# Nanobody substitutions at the surface of RsfS

A tryptophan on a strand of the target, ribosomal silencing factor RsfS from Betaproteobacteria, marked a site that combined aromatic, aliphatic and charged side chains. A series of nanobody (VHH) mutants was ranked against this surface. All structures were computed, and every statement about binding is a prediction drawn from a modelled interface, not a measurement.

Target sequence: MGPEKLAKIAVAALEDVKGRDIRAFNVRKMTALFDKVIIASGDSNRQVRALANNVCEEVRKAGGKVYSTEGGQAGEWVLVDLGAVVVHVMQPAVRQYYNLEEIWGTPQRPAPRKSPVRKTAASGTGTAARRKAR

Starting nanobody: EVQLVESGGGVVQPGGSLRLSCAASGFGFDPLIMYWYRQAAGIERELIARIGRSGAATYVDSVKGRFTISRDNSENTMYLQMNSLRAEDTGLYYCAALILDGAPPYILPYWGQGTLVTVSS

In silico complex, binder last:
């Protein structure tokens, strides 16, 4: 299943459970690990878990694969690994804290600056600098 | 800053085994998803295995039954046990991870520099 169809299924699943502020980003130019990142909010731990579970259910129903779910056990944030698509479901305060839209939605930005000692090309992240290990 | 460092590559005969390691180091970080990729000469880097924090692992068909990915979350280290190696397994093996970096709190991809595996007849 291609990343565009997979993302459409995930977005629809988030909409079905009234996910808020659903945003999808094409990240192929930024990393080789996946093609799209989807970010959505739920107002409670219960709704965050329900959103993530429905993404998993609808993707499986459509013949897609769910590789894992990760994140906090309390349900304030859940990451759903769909392979080519990664879905973050977060309460709004957690979403603002991690600031994922700045990272994935800001074209041509340097990677975020890191506070520890740098060794890579630049990079790790931190302002990337790190050249992004690049 | 978070760094991934692979080790364990080398030269081995067909049918042999190698175990690769990938150690993540740094401050205030949590690897969420970890990956092994490989790159043969003249070919794009390909995913071969991935593993979540729970230990749930998946593999591409070409390595299923021969390779085993694992991780030690207390040491932030991932492993790839490679058995029944074939000439086509020759290549540069990269560790990658999606990591929660705690200051500032970002969730970002990281790559290692690679370790060379040569399967010679």
């Amino acid at each position: 299943m291609g990343p565009e169809k997979l993302a459409k299924i995930a977005v629809a699943a988030l909409e079905d459970v009234k996910g808020r502020d659903i945003r999808a980003f094409n990240v192929r130019k930024m990393t080789a690990l996946f093609d799209k990142v989807i970010i959505a909010s739920g107002d409670s731990n219960r709704q965050v878990r329900a959103l993530a579970n429905n993404v998993c259910e609808e993707v499986r129903k459509a013949g897609g694969k769910v590789y894992s779910t990760e994140g906090g056990q309390a349900g304030e944030w859940v990451l759903v690994d769909l392979g080519a698509v990664v879905v973050h479901v977060m309460q709004p305060a957690v979403r603002q804290y991690y600031n994922l839209e700045e990272i994935w939605g800001t074209p041509q930005r340097p990677a975020p600056r890191k506070s520890p000692v740098r060794k890579t090309a630049a990079s790790g992240t931190g302002t990337a600098a790190r050249r992004k290990a690049r | 800053e978070v760094q991934l460092v692979e080790s364990g590559g080398g030269v081995v005969q067909p049918g042999g085994s190698l175990r690769l390691s990938c150690a993540a180091s740094g401050f205030g970080f949590d690897p969420l998803i970890m990956y092994w990729y490989r790159q043969a000469a003249g070919i794009e880097r390909e995913l071969i295995a991935r593993i979540g924090r729970s230990g749930a692992a998946t593999y591409v068909d070409s390595v299923k039954g021969r390779f085993t990915i694992s991780r030690d979350n207390s040491e932030n280290t991932m492993y790839l046990q490679m058995n029944s190696l074939r000439a086509e397994d020759t290549g540069l093996y990269y560790c990658a991870a999606l990591i929660l970096d705690g200051a500032p709190p970002y969730i970002l991809p990281y790559w290692g520099q690679g370790t060379l595996v040569t399967v010679s007849s």

Numbering ran sequentially along each chain, without an antibody scheme. Each mutant was built on and compared with the reference, the best design up to that point, beginning with the starting nanobody.

## F to E at position 27, T to I at 58, Y to T at 106

The modelled interface deteriorated sharply with these substitutions, and none was kept. In the reference, T58 lay against target K65 and Y67, Y106 met target I103, and F27 had no stable partner. The mutant could not be placed reliably, and the loss could not be assigned to one position.

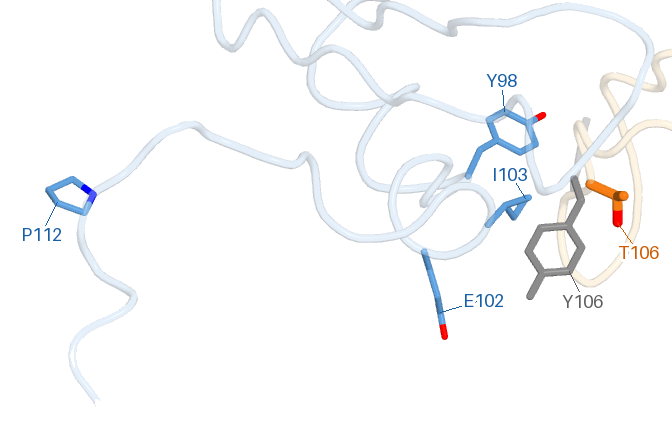
Y to T at position 106, with the old side chain in gray, the new in orange, and target Y98, E102, I103 and P112 in blue. The close-ups each come from a single predicted structure, whose polar contacts are dashed; some don't hold up in repeat predictions, and the text doesn't count them.

## F to V at position 27, D to H at 101, Y to Q at 110

This mutant was expected to be a weaker binder and was set aside. None of the replaced residues had touched the target consistently, and the new binding geometry was uncertain, so contacts did not explain the result.

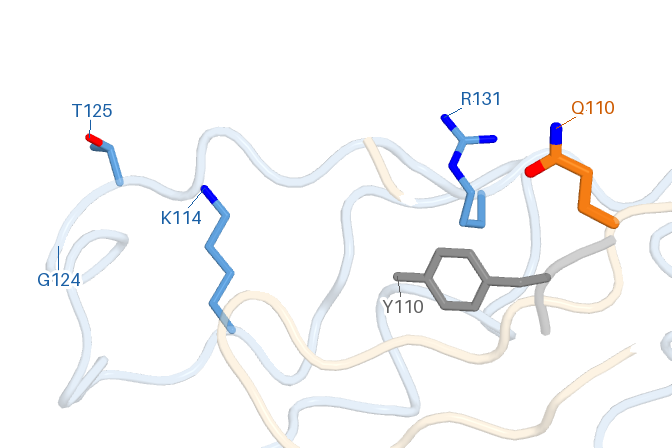
Y to Q at position 110, with target K114, G124, T125 and R131.

## R to L at position 50

With leucine at 50, the modelled interface deteriorated, and arginine was retained. R50, in CDR2, had rested on target Y67 and formed a salt bridge with target D81. No dependable pose emerged for the mutant, but leucine cannot pair with a carboxylate, which probably contributed.

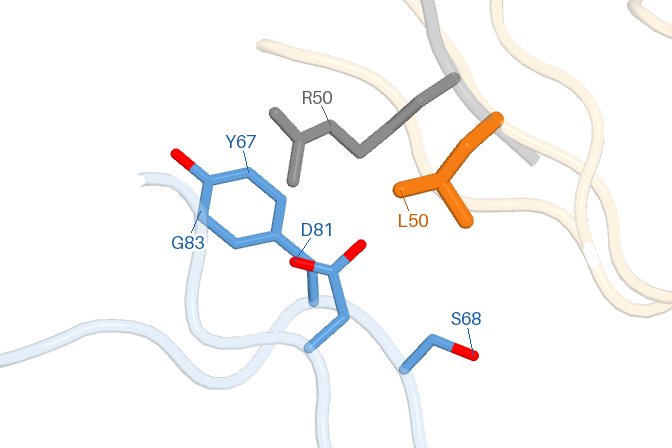
R to L at position 50, with target Y67, S68, D81 and G83.

## G to P at position 102

Proline at 102 improved the modelled interface, and this mutant became the reference. G102, in CDR3, had made no lasting contact, whereas P102 grazed target Y97 in a shifted pose. So light a contact explained little; proline may instead have restricted the loop to a favorable shape.

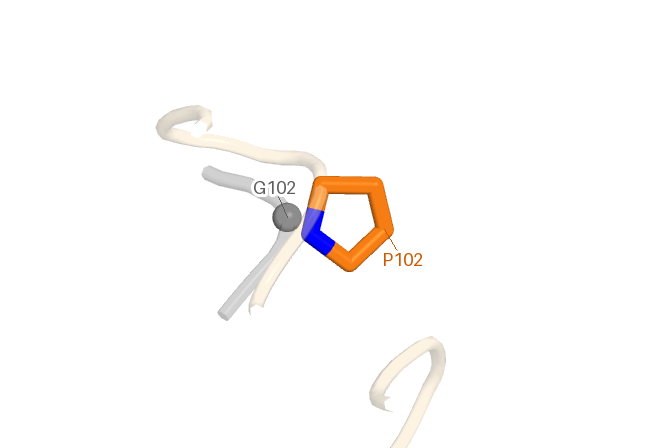
G to P at position 102, with the old binder laid onto the new pose and no target residue near enough to draw.

## R to I at position 50, L to Y at 100

This pair was expected to give a much weaker binder and was dropped. Isoleucine could not reproduce the salt bridge to target D81, and tyrosine added bulk where binder L100 had met target W77 and Y98. Either could have mattered, and the mutant had no reliable pose to inspect.

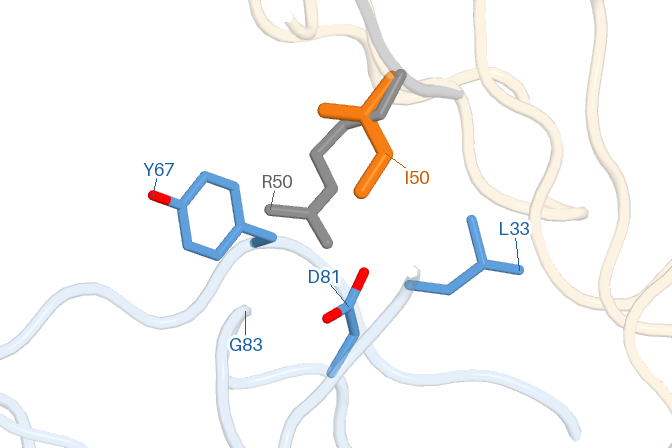
R to I at position 50, laid onto the reference pose, with target L33, Y67, D81 and G83.

## T to H at position 58

The H58 mutant was expected to be a stronger binder and replaced the reference. The pose moved, but this CDR2 position still lay against target K65 and Y67. The imidazole ring plausibly offered those side chains a broader surface than threonine had.

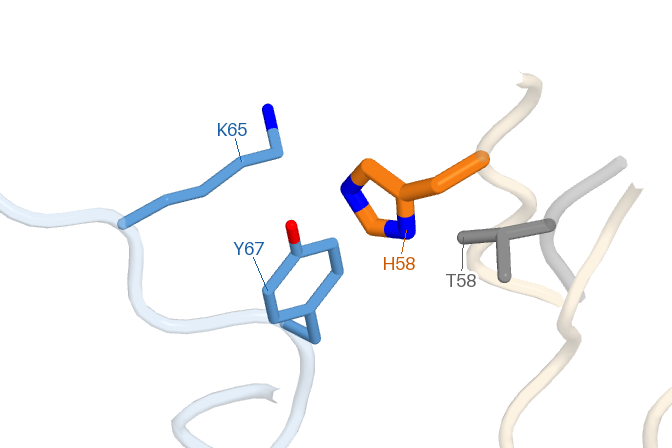
T to H at position 58, with target K65 and Y67.

## R to Q at position 50

Glutamine at 50 caused the modelled interface to deteriorate markedly, so the reference stood. R50 had engaged target Y67 and D81, while the mutant's placement was unresolved. Glutamine can donate hydrogen bonds but is shorter and neutral, suggesting that polarity alone could not replace arginine's reach and charge.

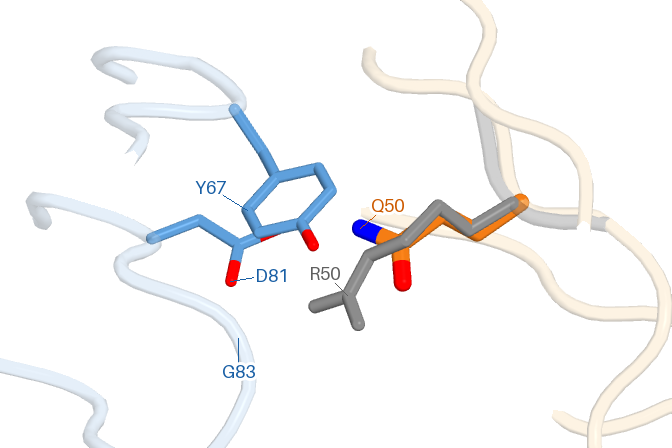
Target Y67, D81 and G83 around R to Q at position 50, laid onto the reference pose.

## A to M at position 96, L to K at 100

A much weaker binder was expected from this combination, which was not kept. Binder A96 had only brushed target L33, and binder L100 had rested on target Y98. Methionine may have crowded the first site, or lysine suited the second poorly, but no trustworthy pose was available to support either idea.

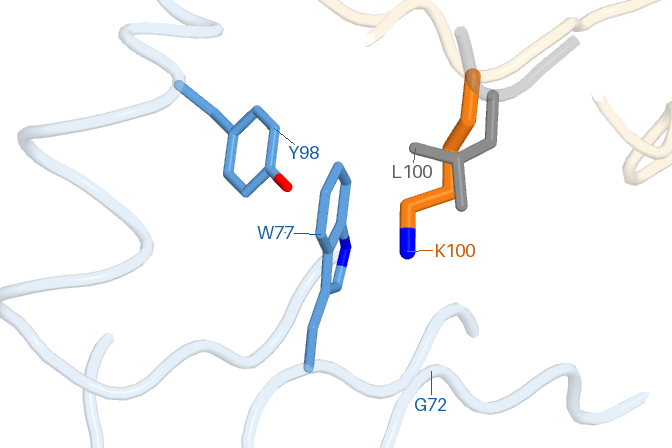
L to K at position 100, with target G72, W77 and Y98.

## Y to L at position 35, P to W at 104, P to Y at 105

The modelled interface deteriorated severely, leaving the reference unchanged. Y35 had covered target L33 and P105 had met target Y97 and Y98, while P104 lacked a steady partner. The mutant could not be positioned with confidence. Losing the CDR1 ring or reshaping CDR3 with two bulky residues could each have contributed.

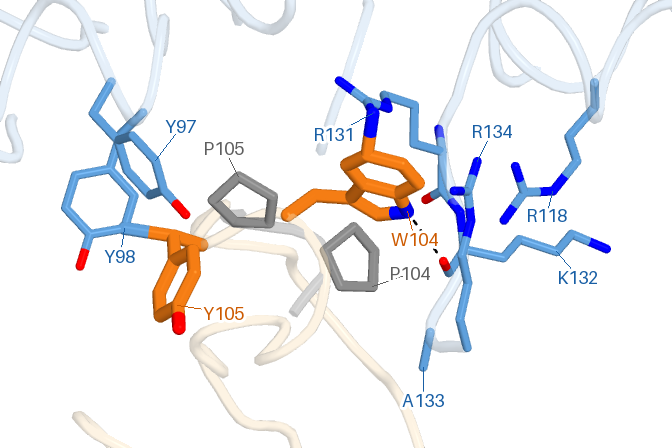
P to W at position 104 and P to Y at 105, with target Y97, Y98, R118 and R131 to R134.

## P to T at position 105

Threonine at 105 was expected to make a weaker binder and was not adopted. Like proline, it lay against target Y97 and Y98, although the pose shifted. The unchanged partners left the decline unexplained; a branched, polar side chain may have fitted this part of the loop less well.

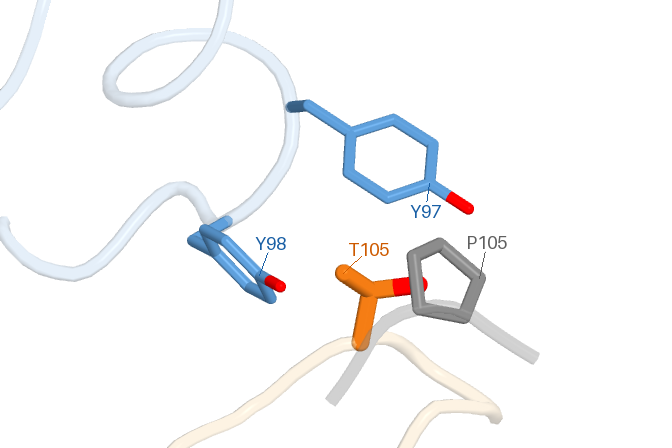
P to T at position 105, with target Y97 and Y98.

## L to R at position 100, P to G at 105

Together these substitutions greatly improved the modelled interface, and both entered the reference. R100 lay against target W77 and Y98, where leucine in the preceding reference had met only Y98. G105 traded proline's packing for glancing contacts with target Y97, Y98 and A133, and in the altered pose binder R53 gained packing against target E70.

Arginine's long chain and flat, charged tip suit aromatic surfaces, and glycine may have let the loop adjust. Neither substitution was tested alone, so the gain belonged to the pair.

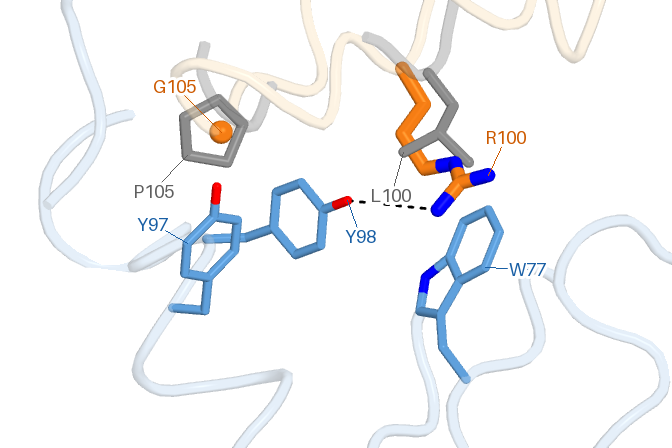
L to R at position 100 and P to G at 105, with target W77, Y97 and Y98.

## L to M at position 98

The M98 mutant was expected to be a much weaker binder, and leucine stayed. L98 had contacted target F34; methionine reached both L33 and F34 of the target as the pose moved. The extra contact did not explain the loss, though leucine's compact, branched shape may have fitted better than a flexible chain.

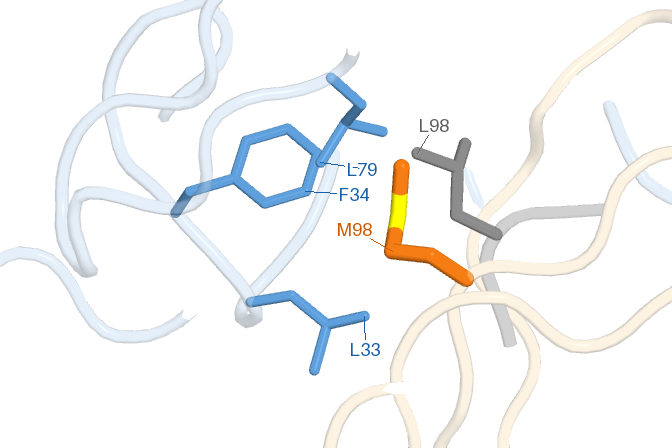
L to M at position 98, with target L33, F34 and L79.

## L to V at position 32, R to Y at 50, L to Y at 108

With this combination the modelled interface deteriorated steeply, and it was discarded. L32 had met target W77, R50 target Y67 and D81, and L108 target I103 and R130. The new contacts were indeterminate. Removal of the salt bridge fitted the earlier results at position 50, but the other substitutions could not be judged separately.

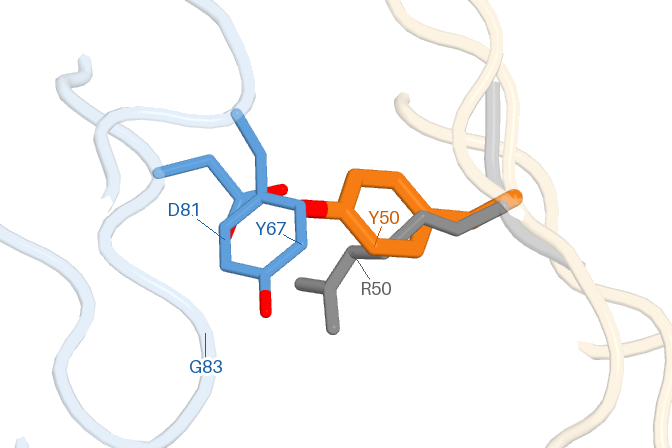
R to Y at position 50, laid onto the reference pose, with target Y67, D81 and G83.

## P to R at position 109

Arginine at 109 was expected to yield a far weaker binder, so proline was kept. P109 had nestled against target L33 and W104, whereas the mutant had no well-defined placement. A long, charged residue probably suited this hydrophobic patch poorly, and it also removed a backbone constraint from CDR3.

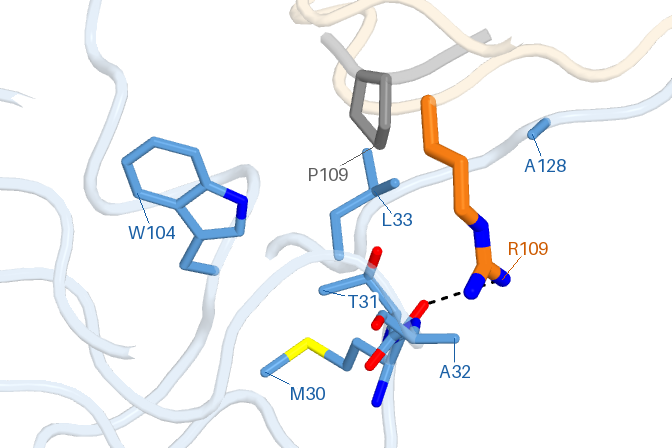
P to R at position 109, with target M30 to L33, W104 and A128.

## Y to V at position 106, I to T at 107

The modelled interface deteriorated greatly with this pair, and the reference held. V106 met target I103, where Y106 had met target R131 and K132. I107 had spanned target W77, H88 and Y98, but T107 kept only W77, and binder L32 lost its own contact with that tryptophan as the pose shifted. Thinner hydrophobic coverage was a likely cause, although neither substitution was isolated.

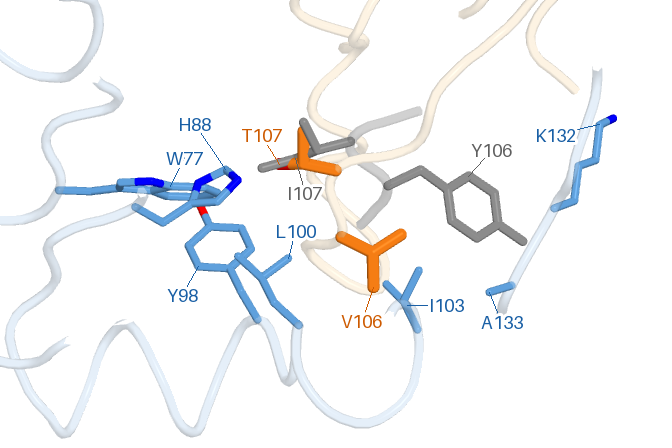
Y to V at position 106 and I to T at 107, with target W77, H88, Y98, L100, I103, K132 and A133.

## R to S at position 53, P to H at 104, L to Y at 108

This mutant was expected to be a stronger binder and became the reference. S53 preserved the backbone hydrogen bond to target E70 and replaced arginine's packing with another hydrogen bond to that residue. H104 only skimmed target Y97, R118 and K119, much as proline had skimmed target Y97 and A133. Y108 kept target I103 and exchanged target R130 for W104, P110 and P112, while binder A96 settled against target L33 in the shifted pose.

An aromatic ring is well suited to tryptophan and proline neighbors, but Y108 could not be credited alone. It had also appeared with V32 and Y50 in a mutant predicted to bind far more weakly.

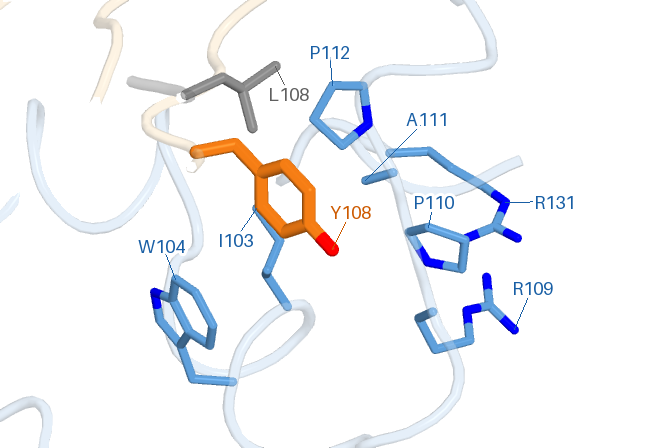
L to Y at position 108, with target I103, W104, R109 to P112 and R131.

## R to K at position 50, G to K at 52, S to L at 53

These CDR2 substitutions made the modelled interface deteriorate sharply and were not retained. R50 had paired with target D81, G52 had lightly touched target S68 and E70, and S53 had hydrogen-bonded to that glutamate. No credible pose was obtained. Keeping a positive charge at 50 was insufficient here, possibly because K52 added bulk or L53 lacked a hydroxyl.

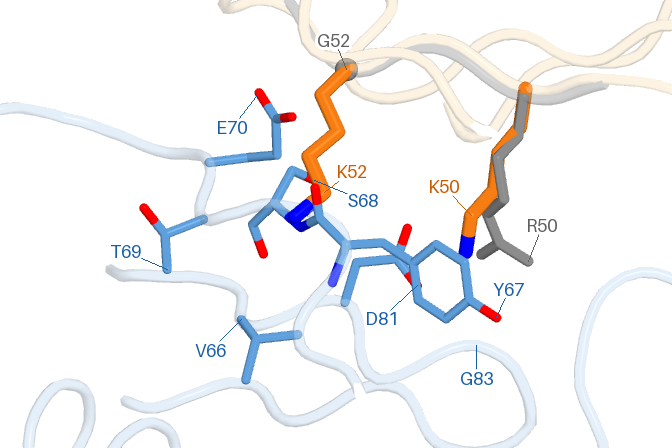
R to K at position 50 and G to K at 52, laid onto the reference pose, with target V66 to E70, D81 and G83.

## A to S at position 103

Serine at 103 left the modelled interface about as favorable as before, and alanine remained in the reference. A103 had brushed target Y97 and R118; after a shift in pose, S103 brushed only Y97. Such marginal contact was consistent with little effect from an added hydroxyl.

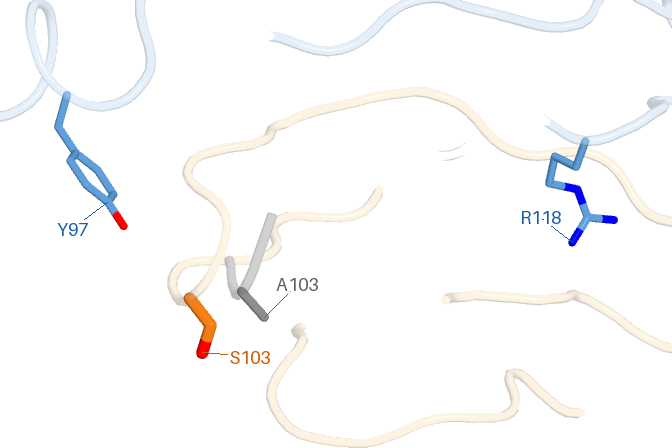
A to S at position 103, with target Y97 and R118.

## The resulting nanobody

The best design overall carried S53, H58, R100, P102, H104, G105 and Y108. It was expected to be a much stronger binder than the starting nanobody, and its interface was predicted with confidence.

Final sequence: EVQLVESGGGVVQPGGSLRLSCAASGFGFDPLIMYWYRQAAGIERELIARIGSSGAAHYVDSVKGRFTISRDNSENTMYLQMNSLRAEDTGLYYCAALIRDPAHGYIYPYWGQGTLVTVSS

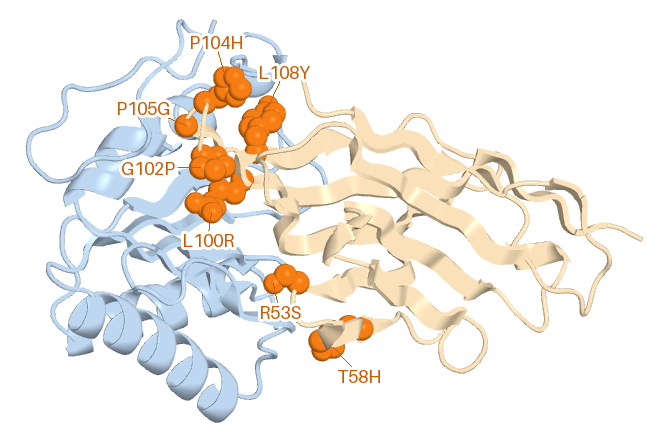
The whole final complex, with the target in pale blue, the binder in pale orange and side chains that differ from the start as orange spheres.

## What the predictions favored against RsfS

Along the target's strands, the predictions favored arginine at binder position 50, resting on target Y67 and pairing with target D81. Histidine was preferred to threonine at 58, beside target K65 and Y67. Serine at 53 supplied hydrogen bonds to target E70, although it was tested only in combination.

The target's aromatic surface was best served by broad coverage. Binder L32, R100 and I107 shared target W77, with R100 also reaching target Y98 and hydrophobic I107 reaching target H88, Y98 and L100. Compact, nonpolar L98 and P109 were favored against target F34 and against target L33 and W104, respectively, while binder Y35, Y37 and W111 also gathered around target L33. Aromatic Y108 extended the packing to target P110 and P112. Within CDR3, P102 and G105 contributed backbone hydrogen bonds to target Y97 and K132, respectively; R100, G105 and Y108 were supported only as parts of combinations.

The clearest substitutions to avoid, each tested alone, were leucine or glutamine at 50, methionine at 98, threonine at 105 and arginine at 109. With less certainty, the predictions also disfavored added bulk at 52 or 96 and a small polar residue at 107.